The target is the damage-inducible protein DinB from Bacteroidota, or possibly one domain of it.

Target sequence: MLQDLFSYNQDSNQRLIQAFIENRDQVTPKSIELMSHIINAHHIWNARIGQHKPDFGVWHIHNISDFLALDTSNHENTGIILDQSNLESVLEYKNSRGQFFQNKVSDILFHIINHSTYHRGQIAYDFRLNGVEPIVSDFIFYKR

The site combined a stretch of loop with the helix that follows it, and the binder was an antibody Fv.

Starting design: VH: EVTLKESGPALVKPTQTLTLTCTFSGFSLSPAAASLGWIRQPPGKALEWLANIALADLKFYNPSLKNRLTISKDTSKNQVVLTMTNMDPVDTATYYCARGFLRIFDVWGQGTMVTVSS VL: DIQMTQSPSSLSASVGDRVTITCLASEDIYRGLAWYQQKPGKAPKLLIYAADDLESGVPSRFSGSGSGTDYTLTISSLQPEDFATYYCQQSYDDSATFGGGTKVEIK

Modelled complex:
């Protein structure tokens, strides 16, 4: 169920954001870039589904101190989408080069979770390389 | 329609605590990362950001002033309150309430002039 | 704190002139830069955010550019209502620093 997957996604992001805050002096620019990217991509997909202009581009760099507010907003906006949208409908959108695409809203919502999980894995690797303890974010552990 | 109105004393004595209230309507502080902030401007001088409050009581303070500032909200009254301790004549300024996204401010109140003098 | 150096501090111009105002940050602000217009006795008005995104309702003669530490506001053809003070502001970190302002006056 997408609602349960987004609860997992928010829990994972919030625990990771806390690790960024606690280890601010050790985390790398690459990890900050990747966390910003997770946040931006989620925001942009929410904006596309809601037919709003995004506030920032997919590679915009956020300050660590903004991560929690931005992630909370993303998950609340997704909650509105889950409550109010036909998830079987097809979204038509254009990329930054003007190319036209179509995708089912439910597939886009799953993509947000899958994309976030992928980049959290990259952050976990970068954390280990730089002496920061990675969070444990496997979905099955959330369900235990 | 978003509206913001500042209220508080026009005159404060040195060392006293200033309390300013912003009453807002036409939006919520809960979702969408909307926030309310306070910015001041001494006569003839530049703007200076003071503090913001956002969703779930996330609070942000200007680091140079954070020991003197407290921001809080009362959503049942549509109010945000700023207190600033140990006022000094250099704190004489127009104080603005503004709505924004993080620290970008798209709607501003009219401002309230606060003079710090004995 | 991130320091914002705005130049010039004032300028005189005529209606129809092209006006350029510069803002220099003491470190990279990752295009977290806003521009505000303020007329005497009035609250500031947001013109541009994220370095080059025009706020709704702002005339297209206003444009922003820049990256890294160097940012510019351009007014392509100055109008009578554009005589005001302009402020840049970095929105990247908690210091949220404003520039010193640029007063644009009638020549």
């Amino acid at each position: 169920m997408l609602q349960d997957l987004f609860s997992y996604n928010q829990d994972s992001n919030q625990r990771l954001i806390q690790a960024f805050i606690e280890n601010r002096d050790q985390v790398t620019p690459k990890s900050i870039e990747l966390m910003s990217h997770i946040i931006n991509a989620h925001h942009i997909w929410n904006a596309r589904i809601g037919q709003h202009k995004p506030d920032f581009g997919v590679w915009h760099i956020h300050n660590i101190s903004d991560f929690l507010a931005l992630d909370t907003s993303n998950h609340e906006n997704t909650g509105i989408i889950l409550d109010q949208s036909n998830l079987e409908s097809v979204l038509e959108y254009k990329n930054s080069r003007g190319q036209f695409f179509q995708n089912k809203v439910s597939d886009i919502l799953f993509h947000i979770i899958n994309h976030s999980t992928y980049h959290r894995g990259q952050i976990a690797y970068d954390f280990r390389l730089n002496g920061v303890e990675p969070i444990v974010s496997d979905f099955i552990f959330y369900k235990r | 329609e978003v509206t913001l109105k500042e209220s508080g004393p026009a005159l404060v004595k040195p060392t006293q605590t200033l309390t300013l209230t912003c009453t807002f309507s036409g939006f919520s502080l809960s979702p969408a990362a909307a926030s309310l902030g306070w910015i001041r401007q001494p006569p003839g001088k530049a703007l200076e950001w003071l503090a913001n409050i956002a969703l779930a009581d996330l609070k942000f303070y200007n680091p140079s002033l954070k020991n003197r500032l407290t921001i809080s909200k009362d959503t049942s009254k549509n109010q945000v309150v700023l207190t600033m301790t140990n006022m000094d004549p250099v704190d004489t300024a127009t104080y603005y309430c503004a709505r924004g996204f993080l620290r970008i401010f798209d709607v501003w109140g009219q401002g309230t002039m606060v003079t710090v003098s004995s | 704190d991130i320091q914002m150096t705005q130049s010039p501090s004032s300028l005189s111009a005529s209606v129809g002139d092209r006006v350029t105002i510069t803002c220099l940050a003491s470190e990279d602000i990752y295009r977290g830069l806003a521009w505000y217009q303020q007329k005497p006795g009035k609250a500031p008005k947001l013109l541009i955010y994220a370095a080059d995104d025009l706020e709704s309702g702002v005339p297209s003669r206003f444009s922003g550019s820049g990256s890294g530490t160097d940012y510019t506001l351009t007014i392509s053809s100055l109008q009578p209502e554009d005589f005001a003070t302009y402020y840049c502001q970095q929105s990247y970190d908690d210091s949220a620093t404003f520039g010193g302002g640029t007063k644009v006056e009638i020549k």

On the target, the loop portion ran from K53 to N63 and the helical portion from S65 to E76. Binder residues are marked VH or VL and numbered sequentially along each chain, not by an antibody scheme. All structures and outcomes were computed, so statements about binding describe how good a predicted interface looked, with no experiment behind them. Each design was built on and compared with the reference, meaning the best design up to that point.

## Design 1: VH F101V

VH F101, in CDR-H3, lay against target D55, F56 and L70. Replacing it with valine was predicted to strengthen binding greatly, and this design became the reference. The valine kept D55 and F56 but no longer reached L70, which suggests that a compact hydrophobic group fitted beside the loop more comfortably than a phenyl ring.

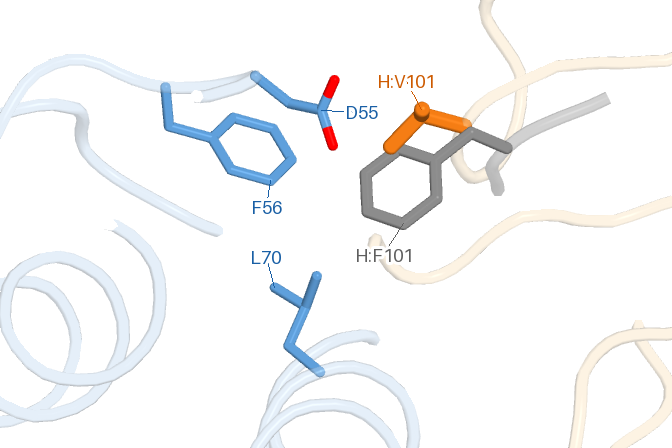
VH F101V beside target D55, F56 and L70, with the old side chain gray, the new one orange and target residues blue. In every panel, a dashed line is a polar contact in that particular model; only those that persist from model to model count as bonds in the text.

## Design 2: VL Y49R

VL Y49, a framework residue, was hydrogen-bonded to target K53. The predicted effect of arginine was positive, and the change was carried forward. VL R49 formed a salt bridge with target D55, while VL D53 gained one with target K53. The benefit probably came from giving each of these neighbouring target charges an opposite partner.

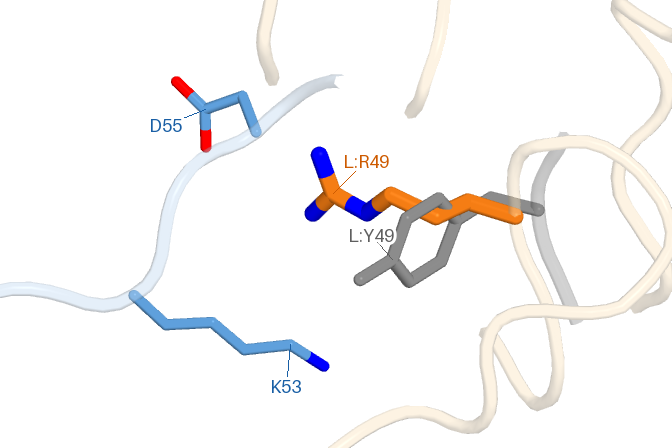
VL Y49R with target K53 and D55.

## Design 3: VL D93L

In CDR-L3, VL D93 only grazed target N63. The leucine variant was expected to be a much weaker binder, so the reference stood. The Fv could no longer be placed reliably on the target, a loss that so faint an original contact does not explain.

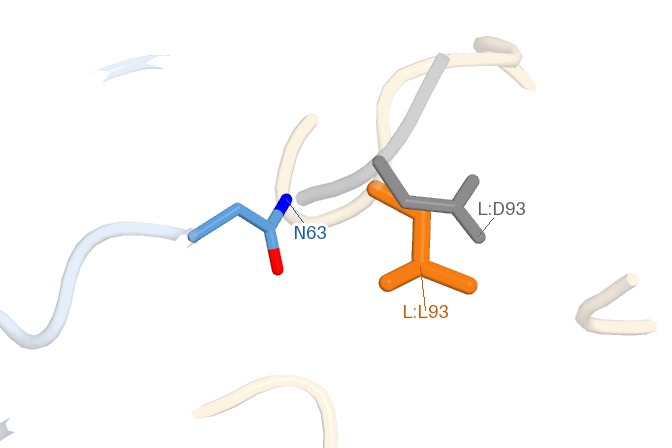
VL D93L near target N63.

## Design 4: VL D53H

VL D53, in CDR-L2, held the salt bridge to target K53. Histidine here was predicted to weaken binding severely and was not kept. No dependable binding geometry emerged. Histidine is mostly neutral and cannot offer lysine a negative charge, so loss of the ion pair is the likely cause.

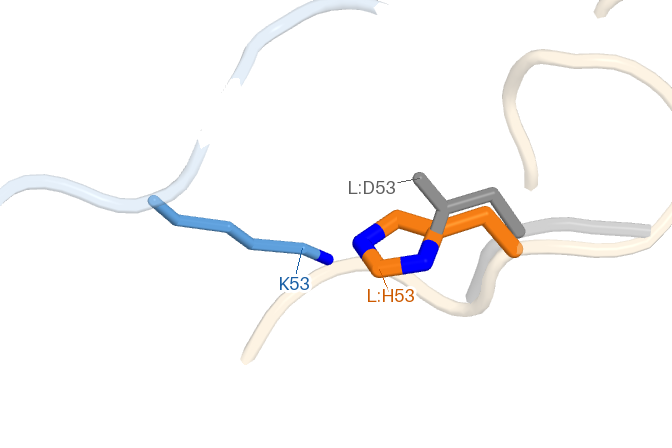
VL D53H with target K53, the variant laid onto the reference pose.

## Design 5: VL G32L + VL D53E + VL Y92N

VL G32 sat at the edge of target H60, VL D53 paired with target K53, and VL Y92 rested on target N63. Together the changes had a strongly negative predicted effect, and the reference was retained. The modelled complex was too uncertain to read. Added bulk at the glycine, a longer acid or the missing ring could each have contributed.

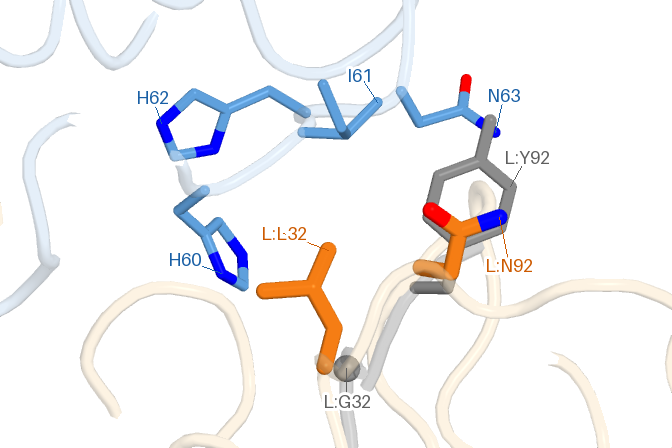
VL Y92N and VL G32L with target H60, I61, H62 and N63, the variant laid onto the reference pose.

## Design 6: VH S35T + VL R49Y + VL D53H

VH S35 had no consistent target partner, whereas VL R49 and VL D53 bridged to target D55 and K53, respectively. This design was expected to be a far weaker binder and was set aside. It settled into no convincing pose. Both VL charge pairs had been removed, and since VL D53H was very damaging alone, little can be concluded about the other two changes.

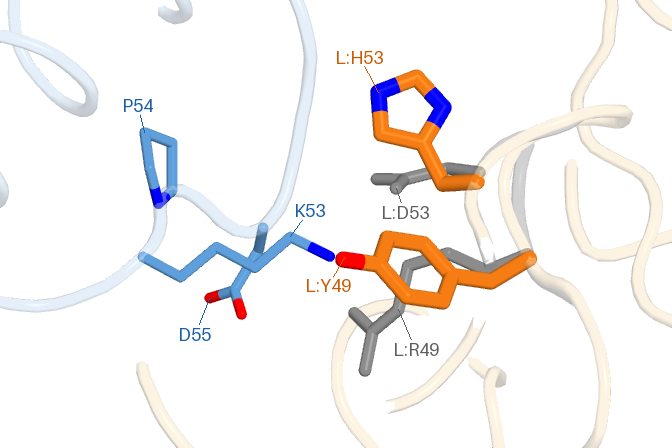
VL D53H and VL R49Y with target K53, P54 and D55, the variant superposed on the reference pose.

## Design 7: VL Y30Q

VL Y30, in CDR-L1, leaned against target I61. Glutamine was predicted to weaken binding sharply, so the tyrosine stayed. The position of the Fv became uncertain. An aromatic ring offers isoleucine a broad nonpolar face, which a flexible amide probably could not replace.

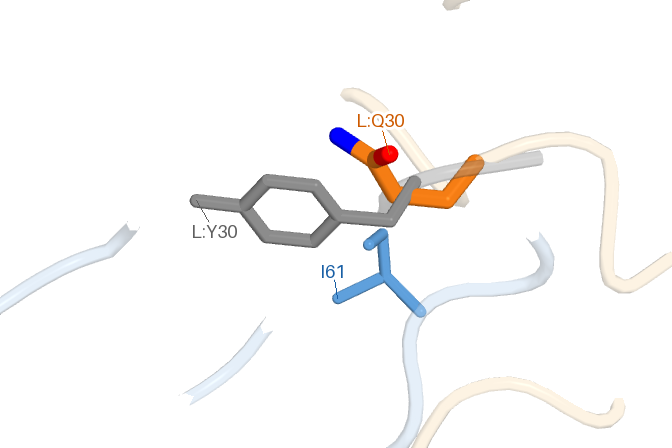
VL Y30Q next to target I61.

## Design 8: VH S30K + VH A32L + VL R49N

In CDR-H1, VH S30 brushed target E76 and VH A32 brushed target S73, while VL R49 paired with target D55. The predicted effect was strongly negative, and none of the changes was adopted. Only glancing contacts remained at these positions: VH K30 with target N77, VH L32 with target S73 and N77, and VL N49 with target D55. The lost salt bridge is a plausible cause, though larger side chains beside the helix may also have mattered.

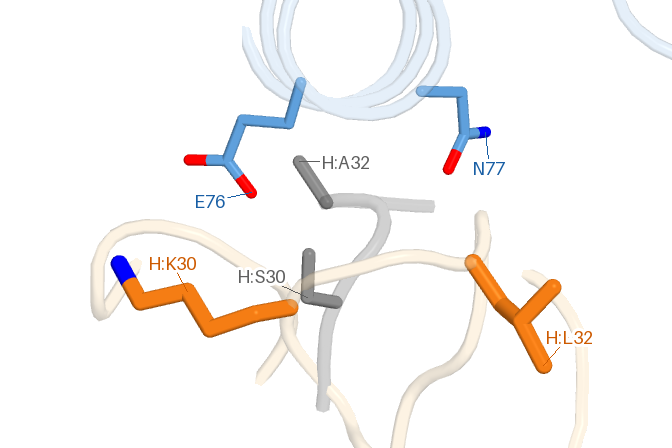
VH A32L and VH S30K with target E76 and N77, the old binder laid onto the new pose.

## Design 9: VL L54D

VL L54, in CDR-L2, made a backbone hydrogen bond to target K53. Aspartate left predicted binding essentially unchanged, and the reference kept its leucine. The same bond persisted, presumably because a main-chain contact depends little on the side chain.

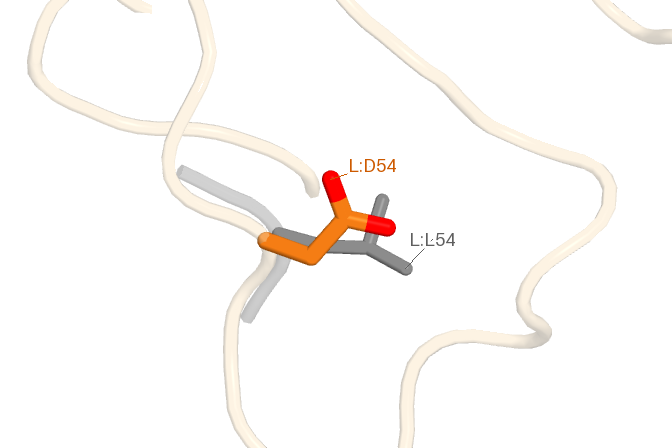
VL L54D, with no target residue close enough to be drawn.

## Design 10: VL Y92S

The ring of VL Y92, in CDR-L3, lay on target N63. With serine there, the Fv was expected to be a much weaker binder, and the change was dropped. No trustworthy complex was obtained. Serine retains a hydroxyl but lacks the reach and surface of tyrosine, which this contact appeared to need.

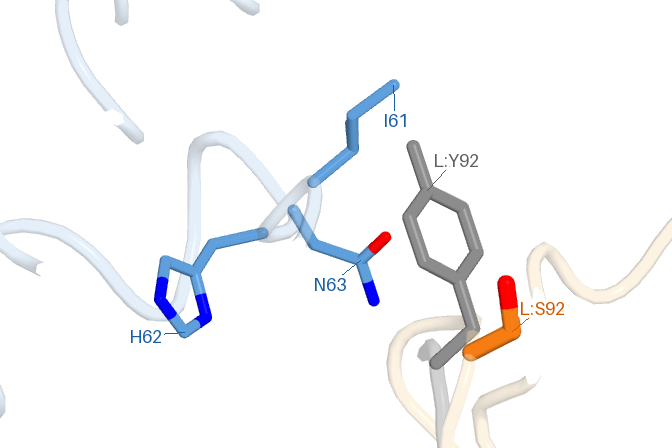
VL Y92S with target I61, H62 and N63.

## Design 11: VL Y30D

This change again replaced the VL tyrosine that covered target I61. Aspartate had a large negative predicted effect, leaving the reference as it was. As with glutamine, the binding mode was poorly defined. A short, charged side chain is an unlikely partner for isoleucine, and both results pointed to a need for nonpolar packing.

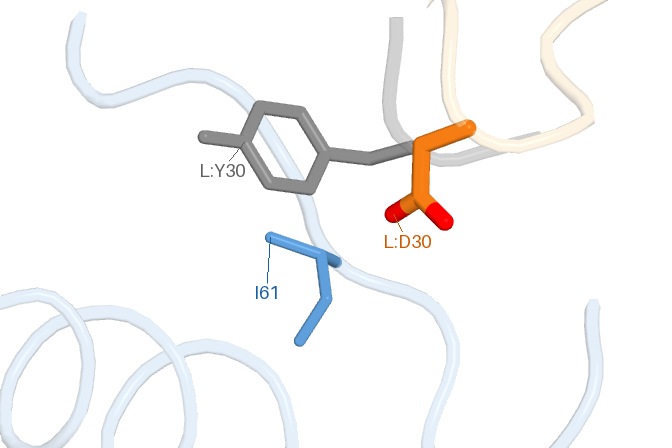
VL Y30D next to target I61.

## Design 12: VH A32Q + VL R49Y + VL Y92H

VH A32 just reached target S73, VL R49 bridged to target D55, and VL Y92 covered target N63. The combination was predicted to weaken binding greatly and went no further. There was no reliable pose from which to read contacts. The design gave up a charge pair, swapped tyrosine for a smaller, more polar ring and added bulk near the helix, so the loss cannot be assigned to one change.

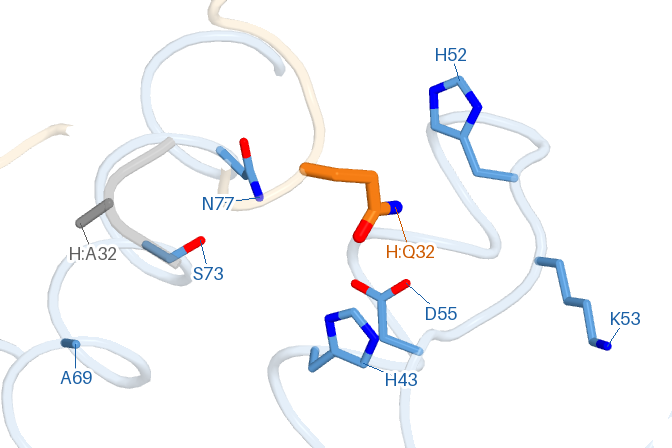
VH A32Q with target H43, H52, K53, D55, A69, S73 and N77, the variant laid onto the reference pose.

## Design 13: VL Y92D

Here an acid replaced the VL tyrosine lying against target N63. A far weaker binder was expected, and the reference held. The Fv again lacked a well-defined placement. Because neutral serine had also fared badly, the missing ring is a simpler explanation than the added charge.

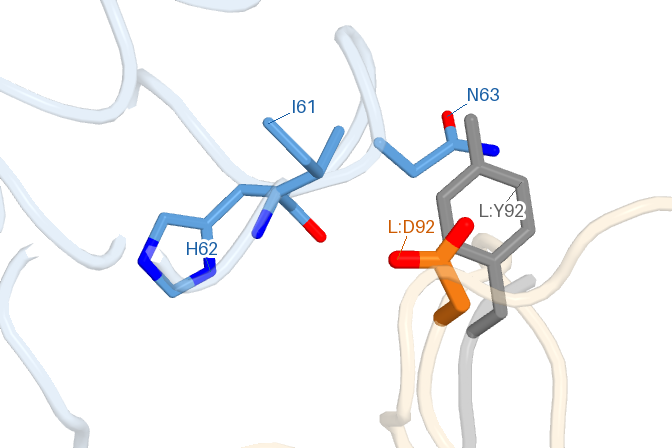
VL Y92D with target I61, H62 and N63, the variant superposed on the reference pose.

## Design 14: VH S30H + VH L55N + VL D93Y

In the reference, VH S30 and the CDR-H2 residue VH L55 both skimmed target E76, and VL D93 skimmed target N63. These changes were predicted to strengthen binding, and the design became the new reference.

The new side chains did little directly: VH H30 and VL Y93 kept the same faint contacts, and VH N55 had no stable partner. Elsewhere, VH A32 gained packing on target A69 and a backbone hydrogen bond to target S73, VH I104 came against target F56, and VH L58 lost its contact with target A69. The gain may therefore reflect a subtle reseating of the Fv, with no single change identifiable as the cause. The contacts do not explain why VL position 93 accepted tyrosine here when leucine alone had done so poorly.

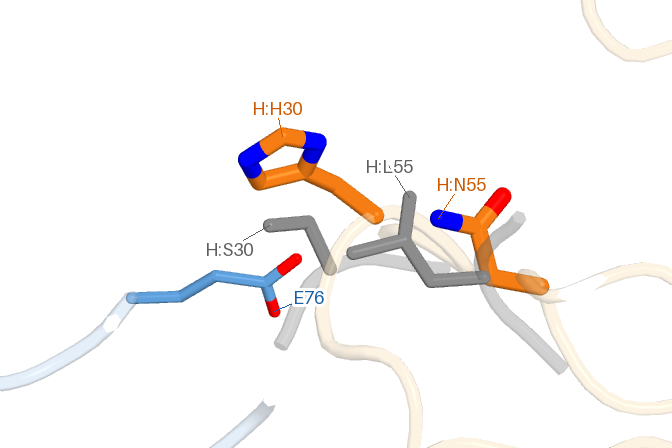
VH S30H and VH L55N near target E76.

## Design 15: VH V101N

VH V101 now rested on target F56 alone. The predicted effect of asparagine was negative, so valine was retained. VH N101 hydrogen-bonded to target D55 instead of packing on F56. That bond probably did not repay the lost hydrophobic contact and the cost of stripping water from an amide.

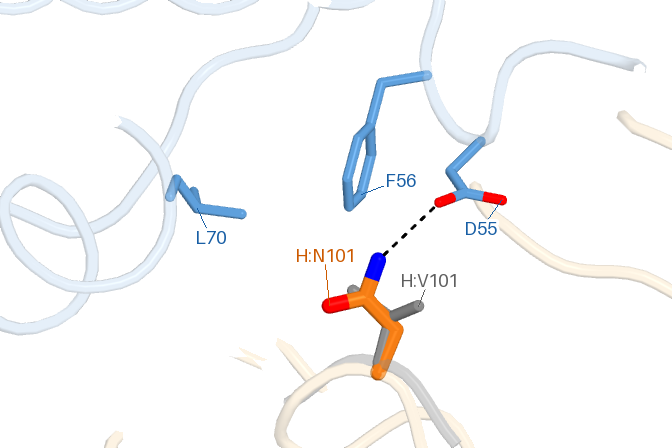
VH V101N with target D55, F56 and L70.

## The final design

Design 14 was the best overall and was expected to be a far stronger binder than the start, with a confidently predicted interface. It carried VH S30H + VH L55N + VH F101V + VL Y49R + VL D93Y.

Final sequences: VH: EVTLKESGPALVKPTQTLTLTCTFSGFSLHPAAASLGWIRQPPGKALEWLANIANADLKFYNPSLKNRLTISKDTSKNQVVLTMTNMDPVDTATYYCARGVLRIFDVWGQGTMVTVSS VL: DIQMTQSPSSLSASVGDRVTITCLASEDIYRGLAWYQQKPGKAPKLLIRAADDLESGVPSRFSGSGSGTDYTLTISSLQPEDFATYYCQQSYYDSATFGGGTKVEIK

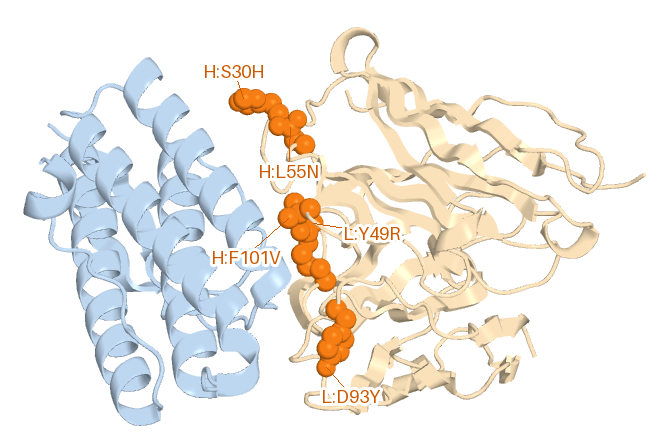
The whole final complex, with the target pale blue, the binder pale orange and side chains that differ from the start as orange spheres.

## What this target wants from a binder

Along the target loop, the predictions favored complementary charges and aromatic packing. VL R49 and VL D53 paired with target D55 and K53, while VL Y30 covered target I61 and VL Y92 lay on target H62 and N63. Target F56 was met by VH V101 and VH I104, and at VH position 101 compact, hydrophobic valine was preferred to both phenylalanine and asparagine.

Along the helix, VH A32 packed on target A69 and T72 and made backbone hydrogen bonds to target S73 and E76, with VH A33 adding another to S73. VH L102 lay against target D66 and L70, and VH R103 formed a salt bridge with D66. VL D94 hydrogen-bonded to target S65, although close to the like charge of D66. None of these binder positions was changed alone, so their apparent preferences rest mainly on the modelled structure.

The predictions argued against replacing either contact tyrosine with a smaller polar residue, breaking the VL charge pairs or placing leucine at VL position 93. Bulk at VH position 32 was also suspect, though tested only in combinations. They left more freedom at VL position 54, where the backbone made the contact.